Designing a nanobody against a Microvirga UrcA family protein

The target is a UrcA family protein from Microvirga, or possibly one domain of it. The site lies mostly on its strands, where a patch of alanine and glycine sits beside polar and acidic side chains.

Target sequence: MMFRAVAATCLLLAAGHAIAAPEKPKPASALVITNAREVPATDVAIGANGRTVRVTKPLASQAKTTLKLPKMPGCVVAIAANFADQSSVQMDEFDVCKDRTIRFTD

Starting nanobody (VHH): ELQLVESGGGLVQAGGSLTVSCAASGFRFEFWTMGWSRQAPGKERELVAYINFSGSTNYEDTVKGRFTISRDNAKNTLYLQMNSLKPEDTAMYYCARLNWRRNAFDYWGQGTQVTVSG

Backbone model:
């Protein structure tokens, strides 16, 4: 008997796993999204100030994709993903001026 | 400040219908899985339904086909429409936000009472 929301760690790239130096104050124009989970990500969305950018195809286990961002007014985006096991992840604040990589983990 | 405020509960006859609502604030509602739980007197709180950011829903078996969860992201509002109500549906109904890391809802409102007579 398992959680409906799997205890997946959404590791939005931390300094300990990849050395991501702080970027200049400009927001990234694209994000690299990696699904390091065992199940596909069926929906992935990035939101900033009422705008939503979606990955157009499901993101298979161990796959990555690059999501082009529109011009953003600031550094903070929200991230959400649904997975084939009916779990989901959410993070309300991800700093795209500091980091350009999103990694979903178990 | 994070808030979930339920409303719309009341007394209804068996077989009747009622919609409860939840106003959310203080977080990015549109990106969170939201749900309804309920607790009848002397019983443990149980999950009734949830809805993810893409609109996909899941229902506890005893309410499936009778209850409908929905969300209005423009109004930061969660709904539960309850039809064909039975006395067994009598409970305090709580709006909740799912914490995926804990496999549990991590914040609840104060609840709204639904009482089904007959």
């Amino acid at each position: 008997m398992m959680f409906r929301a799997v205890a997946a760690t959404c590791l939005l790239l931390a300094a300990g796993h990849a050395i991501a130096a702080p970027e200049k104050p400009k927001p990234a124009s694209a994000l690299v999204i990696t699904n390091a989970r065992e199940v596909p990500a069926t929906d992935v969305a990035i939101g900033a100030n009422g705008r939503t950018v979606r990955v157009t195809k499901p993101l298979a286990s161990q796959a990555k994709t690059t999501l082009k961002l529109p011009k953003m007014p600031g550094c903070v985006v929200a991230i959400a993903a649904n997975f084939a096991d009916q779990s989901s992840v959410q993070m309300d604040e991800f700093d795209v001026c500091k980091d350009r990589t999103i990694r979903f983990t178990d | 400040e994070l808030q979930l405020v339920e409303s719309g509960g009341g007394l209804v006859q068996a077989g009747g219908s009622l919609t409860v609502s939840c106003a959310a604030s203080g977080f990015r509602f549109e990106f969170w899985t939201m749900g309804w739980s309920r607790q009848a007197p002397g019983k443990e709180r149980e999950l009734v339904a949830y809805i993810n950011f893409s609109g996909s829903t899941n229902y506890e078996d005893t309410v499936k086909g009778r209850f409908t969860i929905s969300r209005d992201n423009a109004k930061n509002t969660l709904y539960l429409q309850m039809n064909s109500l039975k006395p067994e549906d009598t409970a305090m109904y709580y709006c909740a936000r799912l914490n995926w890391r804990r496999n549990a809802f991590d914040y609840w409102g104060q609840g709204t009472q639904v009482t089904v007579s007959g």

All structures here are computed, and each mutation's effect is inferred from the predicted interface rather than measured. Numbering runs sequentially along each chain, not by an antibody scheme. Residues are the binder's unless marked as the target's.

At the start, F31 in CDR1 covers target G47, A78 and A80, while F53 in CDR2 lies against target D43, A45, A80, A81 and N82. Polar contacts to target D43, N82, S88 and D92 accompany them. Each round mutates the incumbent, the best design so far.

Q: What does Y50→E in CDR2 do?

A: The design ranks about the same, and the incumbent stays. Y50 only grazes target Q86, and glutamate finds no steady partner. The pose shifts, with W100 moving from target S88 to Q90. The tyrosine seems to contribute little.

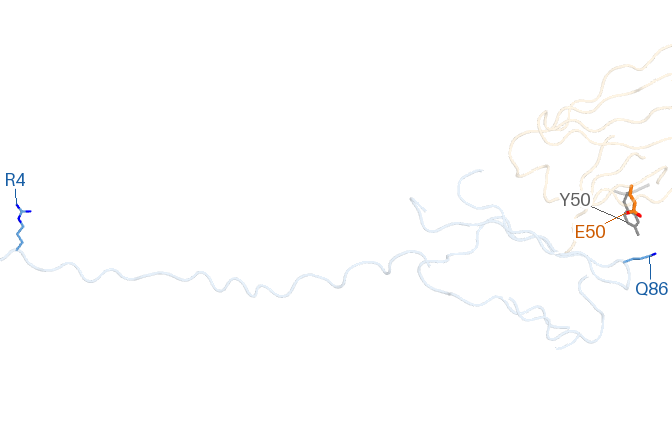
Y50→E near target R4 and Q86, with the old side chain gray, the new one orange and target residues blue. The close-ups each come from a single predicted structure, whose polar contacts are dashed; the text goes by what most predictions agree on, which may be fewer bonds.

Q: How does W100→I in CDR3 fare?

A: It is predicted to bind worse and is dropped. Tryptophan rests against target S88, whereas the isoleucine variant cannot be placed with confidence. A branched hydrocarbon may be a poor match for this polar stretch of strand.

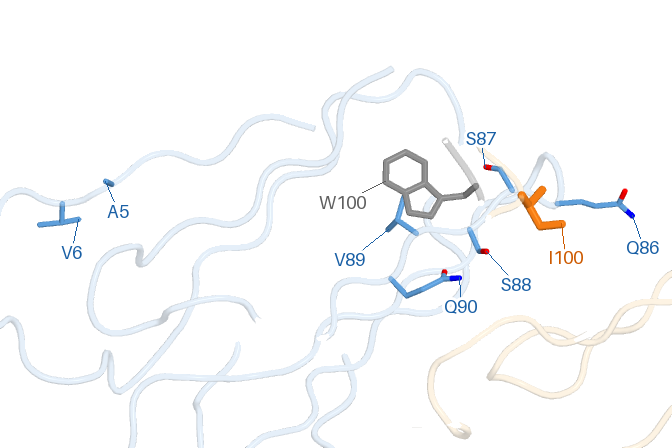
W100→I beside target Q86 through Q90.

Q: What follows from F53→V in CDR2 with R101→F in CDR3?

A: The modelled interface deteriorates sharply, and neither mutation is kept. F53 spreads over target A45, A80, A81 and their neighbours, while R101 only brushes target A7. The variant has no reliable pose. Losing the broad ring is the likelier cause, though the pair does not isolate it.

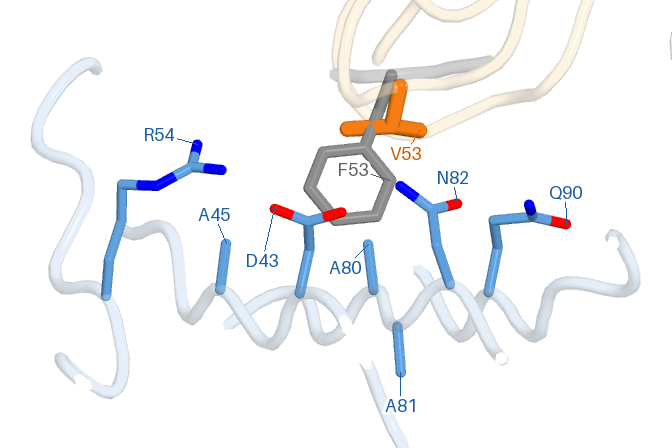
F53→V near target A45, A80 and N82, with the variant laid onto the earlier pose.

Q: What about W32→A in CDR1 with W100→N in CDR3?

A: This design is predicted to bind better and becomes the incumbent. W32 lay against target Q90 and D92 and hydrogen-bonded to the latter; alanine merely skims target Q90. N100 replaces tryptophan's packing with hydrogen bonds to the backbone of target S88 and Q90, and rests against target V89 and Q90.

Elsewhere, R97 gains a salt bridge with target D92, and the L98 backbone bonds to target Q90. Removing bulky rings may let CDR3 settle against the strand, where an amide suits exposed backbone groups, but the credit belongs to the pair.

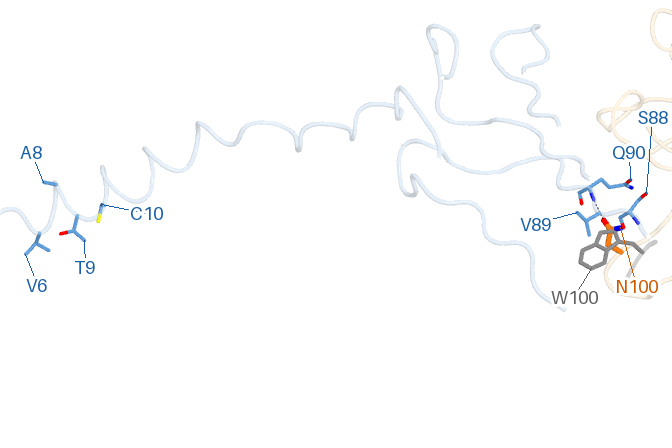
W100→N beside target S88, V89 and Q90.

Q: How do F53→I and N58→L, both in CDR2, compare?

A: They rank far worse and are discarded. F53 covers the alanine patch, N58 hardly reaches target Q86, and the variant has no dependable placement. Isoleucine is hydrophobic too, which hints that the ring's flat shape matters, although N58→L may share the blame.

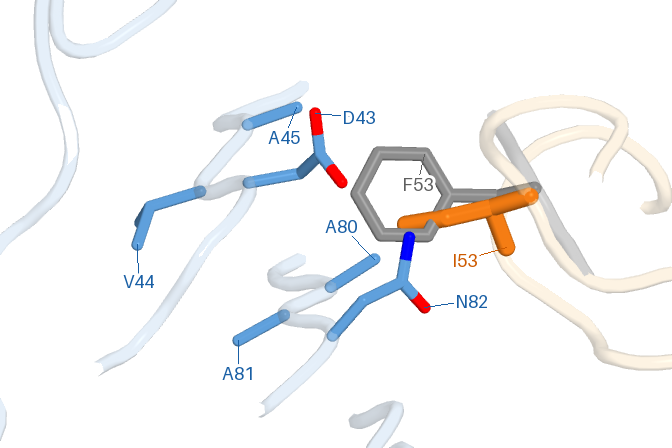
F53→I near target A45, A80 and A81, with the variant laid onto the earlier pose.

Q: What happens with N100→L in CDR3?

A: It is predicted to weaken binding greatly, so N100 stays. Leucine is similar in size, but its side chain cannot hydrogen-bond to the backbone of target S88 and Q90, and no convincing pose emerges. This single mutation suggests that polarity matters here as well as size.

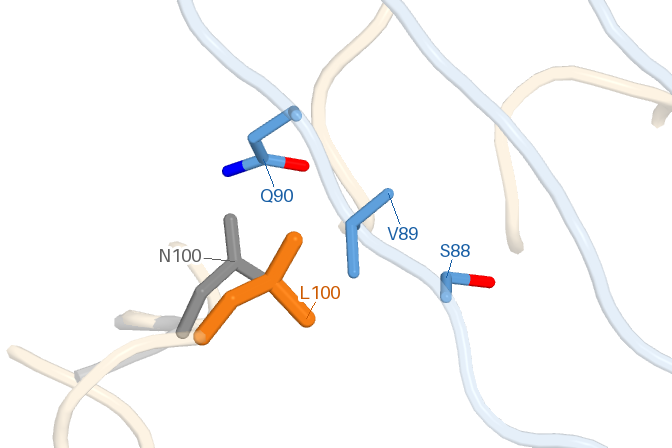
N100→L by target S88, V89 and Q90, with the variant laid onto the earlier pose.

Q: What comes of F31→V and T33→Q in CDR1?

A: The design ranks far worse and is set aside. In the incumbent, F31 spans target A45, I46, G47, T52, A78 and A80, and the T33 backbone bonds to target Q90. The variant's placement is uncertain. Valine probably covers too little of this shallow surface, and glutamine's extra length may also interfere.

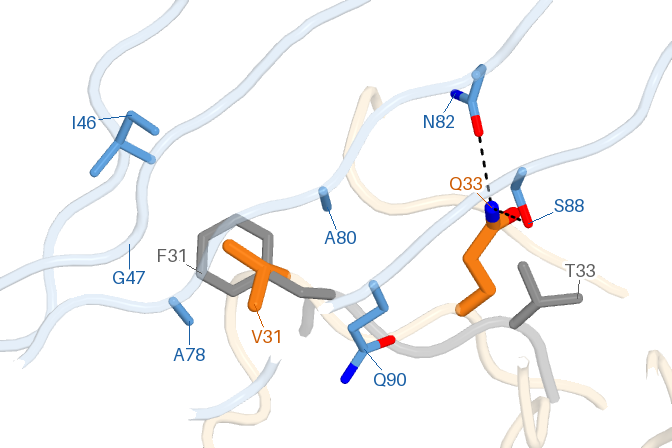
F31→V and T33→Q near target G47, A78, A80 and Q90.

Q: And T33→Y in CDR1 with S54→K in CDR2?

A: Predicted binding is much worse, and the incumbent stands. S54 hydrogen-bonds to target D43 and N82, and T33 sits against target Q90. Lysine could in principle pair with aspartate, yet the variant finds no trustworthy pose. Either replacement may be too large for such close contacts.

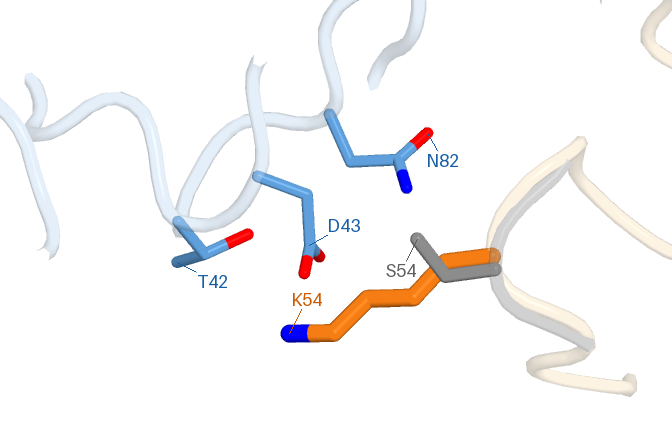
S54→K near target D43 and N82, with the variant laid onto the earlier pose.

Q: What do A32→K in CDR1 and F53→L in CDR2 bring?

A: The modelled interface deteriorates badly, and both are dropped. A32 had only a glancing contact with target Q90, while F53 covered the alanine patch. The variant cannot be docked reliably. Leucine may be a poor substitute for the ring, or lysine may crowd position 32.

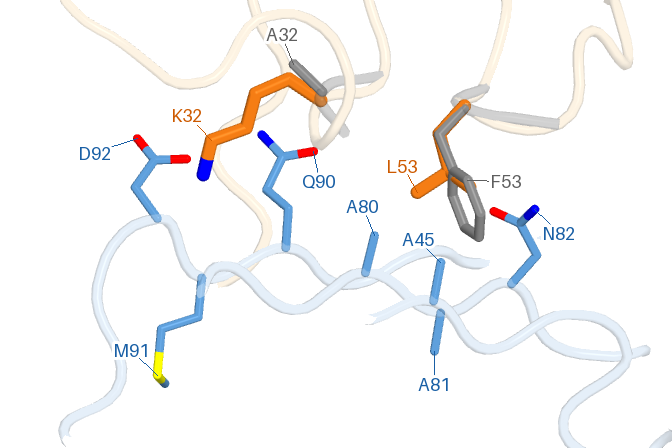
F53→L and A32→K near target A45, A80 and Q90, with the variant laid onto the earlier pose.

Q: What if A32→K comes with T33→N, its CDR1 neighbour?

A: This also ranks far worse and is rejected. Both original residues lie by target Q90, and the variant has no clear pose. Lysine is common to this round and the previous one, making it a suspect, but it is never tested alone.

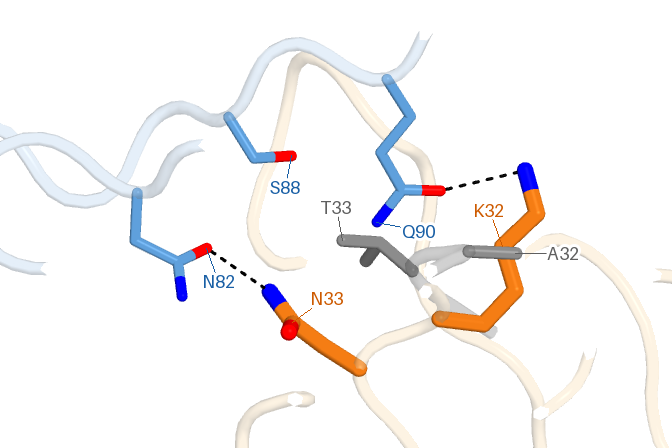
T33→N and A32→K near target N82, S88 and Q90.

Q: How does A32→S in CDR1 with L98→Q in CDR3 turn out?

A: The modelled interface improves, and both are carried forward. Serine, like alanine, just brushes target Q90. Q98 keeps the bond from its own backbone to target Q90 and adds a hydrogen bond to the backbone of target S88, which N100 gives up. Another amide facing the strand plausibly helps, though serine's share is unknown.

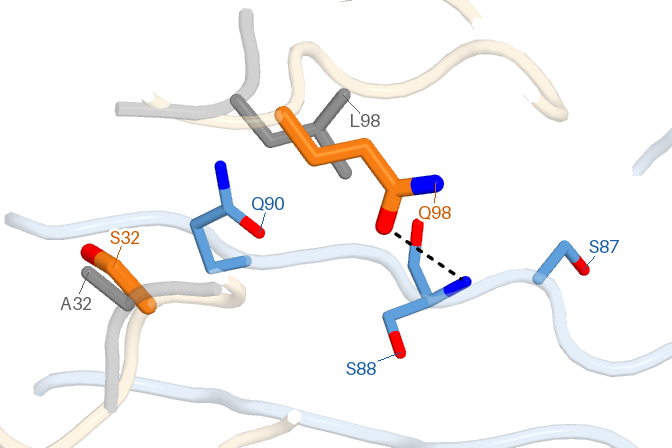
L98→Q and A32→S beside target S87, S88 and Q90.

Q: What is the effect of F31→V in CDR1 with R102→Q in CDR3?

A: The pair is predicted to bind far worse and is not kept. Valine still meets target A78 and A80 but loses the ring's reach to target G47 and T52. Position 102 has no steady contact before or after. N52 and S54 lose contacts with target N82, and T33 its bond to target S88. New bonds from R28 to the target backbone do not appear to compensate. The contacts point toward F31→V as the cause.

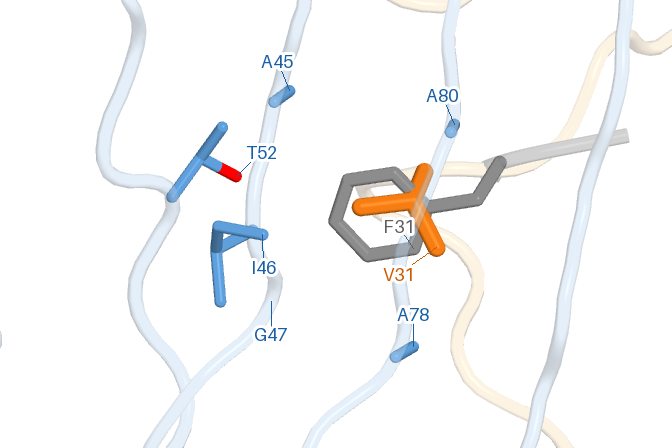
F31→V among target G47, T52, A78 and A80.

Q: How do T33→Y and S54→K behave on the present incumbent?

A: Again they rank far worse and are discarded. T33 now hydrogen-bonds to target S88, and S54 still bonds to target D43 and N82. With both small hydroxyl residues replaced, the pose is uncertain, consistent with limited room at one position or both.

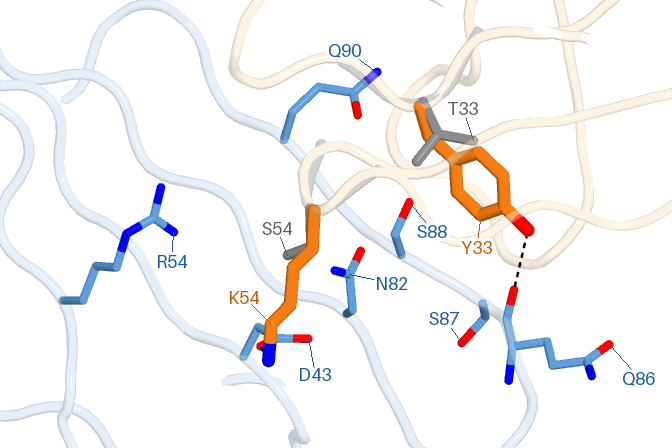
S54→K and T33→Y near target D43, N82 and S88.

Q: What about Q98→W and N100→W in CDR3?

A: They are predicted to weaken binding greatly, so the amides stay. W98 only grazes target S88, losing glutamine's bonds to target S88 and Q90. W100 still touches target V89 and bonds to the backbone of target Q90, and S32 gains a bond to that glutamine. The visible loss is thus at position 98, though bulk at either position could matter.

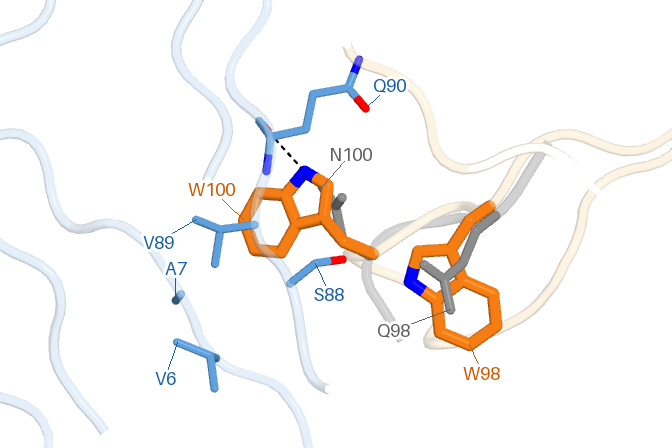
N100→W and Q98→W by target S88, V89 and Q90, with the old binder laid onto the new pose.

Q: What does S54→T in CDR2 do?

A: It is predicted to strengthen binding and joins the incumbent. Threonine preserves the hydrogen bonds to target D43 and N82 and adds packing against the aspartate. Its extra methyl group seems to fill a little space while the hydroxyl keeps its partners.

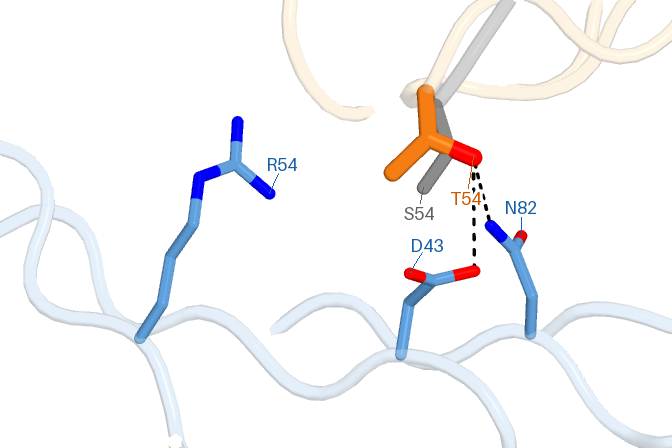
Binder S54→T near target D43, R54 and N82, with the old binder laid onto the new pose.

Q: How do F31→K in CDR1 and N100→Y in CDR3 fare?

A: The design ranks far worse and is dropped. F31 covered target G47, T52, A78 and A80, and N100 bonded to the backbone of target Q90. No reliable pose remains. A charge on the largely nonpolar patch and a ring in place of the amide are both plausible causes.

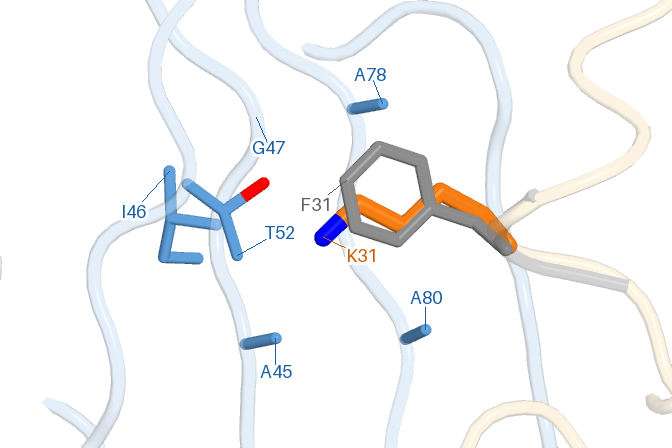
F31→K near target G47, A78 and A80, with the variant laid onto the earlier pose.

Q: What follows from F27→K in CDR1?

A: Predicted binding is worse, and F27 stays. Its faint contact with target D92 disappears, lysine finds no steady partner, and R28 stops resting against that aspartate. However, F31, T33 and N52 gain contacts, so the contacts do not clearly explain the result.

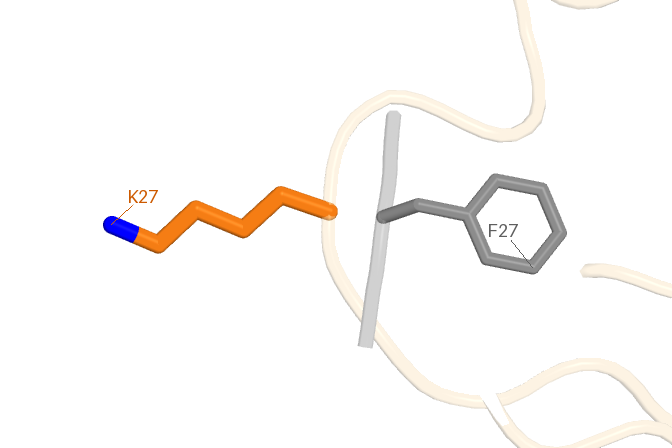
F27→K with the old binder laid onto the new pose and no target residue close enough to draw.

Q: What happens with T33→M in CDR1 and R97→K in CDR3?

A: The modelled interface deteriorates, and neither is kept. Methionine touches target S88 without threonine's hydrogen bond. Lysine scarcely reaches target Q90 and lacks arginine's salt bridge to target D92. The pose shifts, and despite some new contacts, Q98 and N100 lose their bonds to target Q90. Positive charge alone may not suffice at position 97, although methionine could also drive the shift.

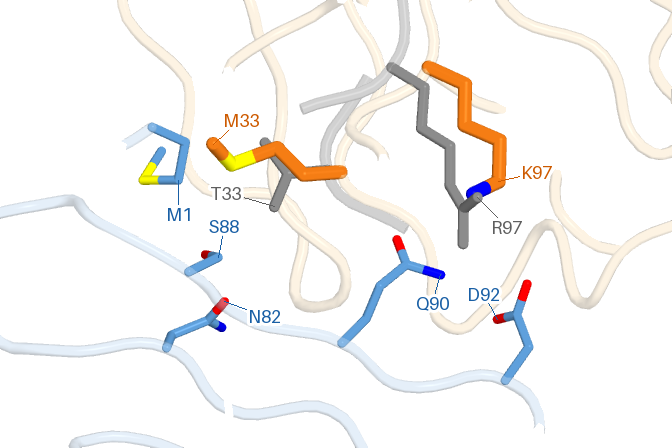
T33→M and R97→K near target S88, Q90 and D92.

Q: What comes of N52→H and N58→D in CDR2?

A: They rank far worse, leaving the incumbent in place. N52 rests against target N82, N58 skims target Q86, and the variant cannot be placed confidently. Histidine's bulk or the new negative charge could be responsible.

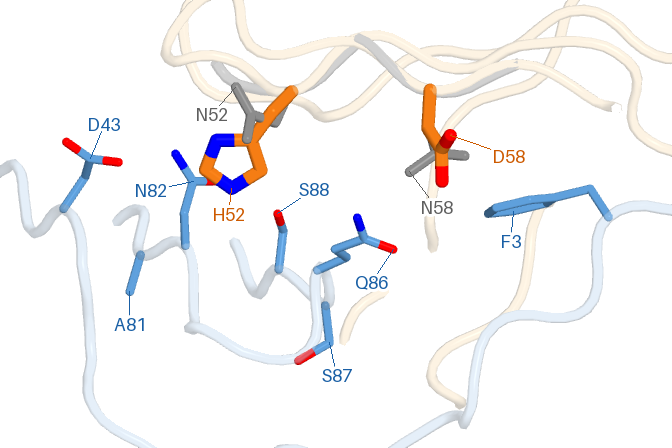
N52→H and N58→D near target N82 and Q86, with the variant laid onto the earlier pose.

Q: Which design is best overall?

A: It carries W32→S (by way of alanine), S54→T, L98→Q and W100→N. It ranks far better than the start, and its predicted interface is moderately confident.

Final sequence: ELQLVESGGGLVQAGGSLTVSCAASGFRFEFSTMGWSRQAPGKERELVAYINFTGSTNYEDTVKGRFTISRDNAKNTLYLQMNSLKPEDTAMYYCARQNNRRNAFDYWGQGTQVTVSG

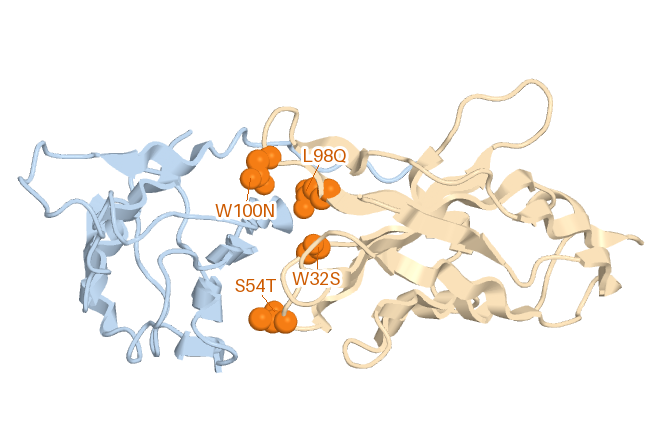
The final complex, with the target pale blue, the binder pale orange and side chains that differ from the start as orange spheres.

Q: What does this target want from a binder?

A: The predictions favor phenylalanine at binder positions 31 and 53, covering the small side chains around target A45, G47, A78 and A80. Beside these rings they favor compact polar residues: T54 for target D43 and N82, N52 against target N82, and T33 for target S88. In CDR3 they favor R97 paired with target D92, and the amides Q98 and N100 along the target strand from S88 to Q90, together with a small residue at CDR1 position 32.

They disfavor aliphatic replacements at position 100 and lysine at 27. Designs also rank worse when they lose either central ring, enlarge position 33, or put lysine at 32 or 54 or large rings at 98 and 100, though those cautions rest on paired mutations.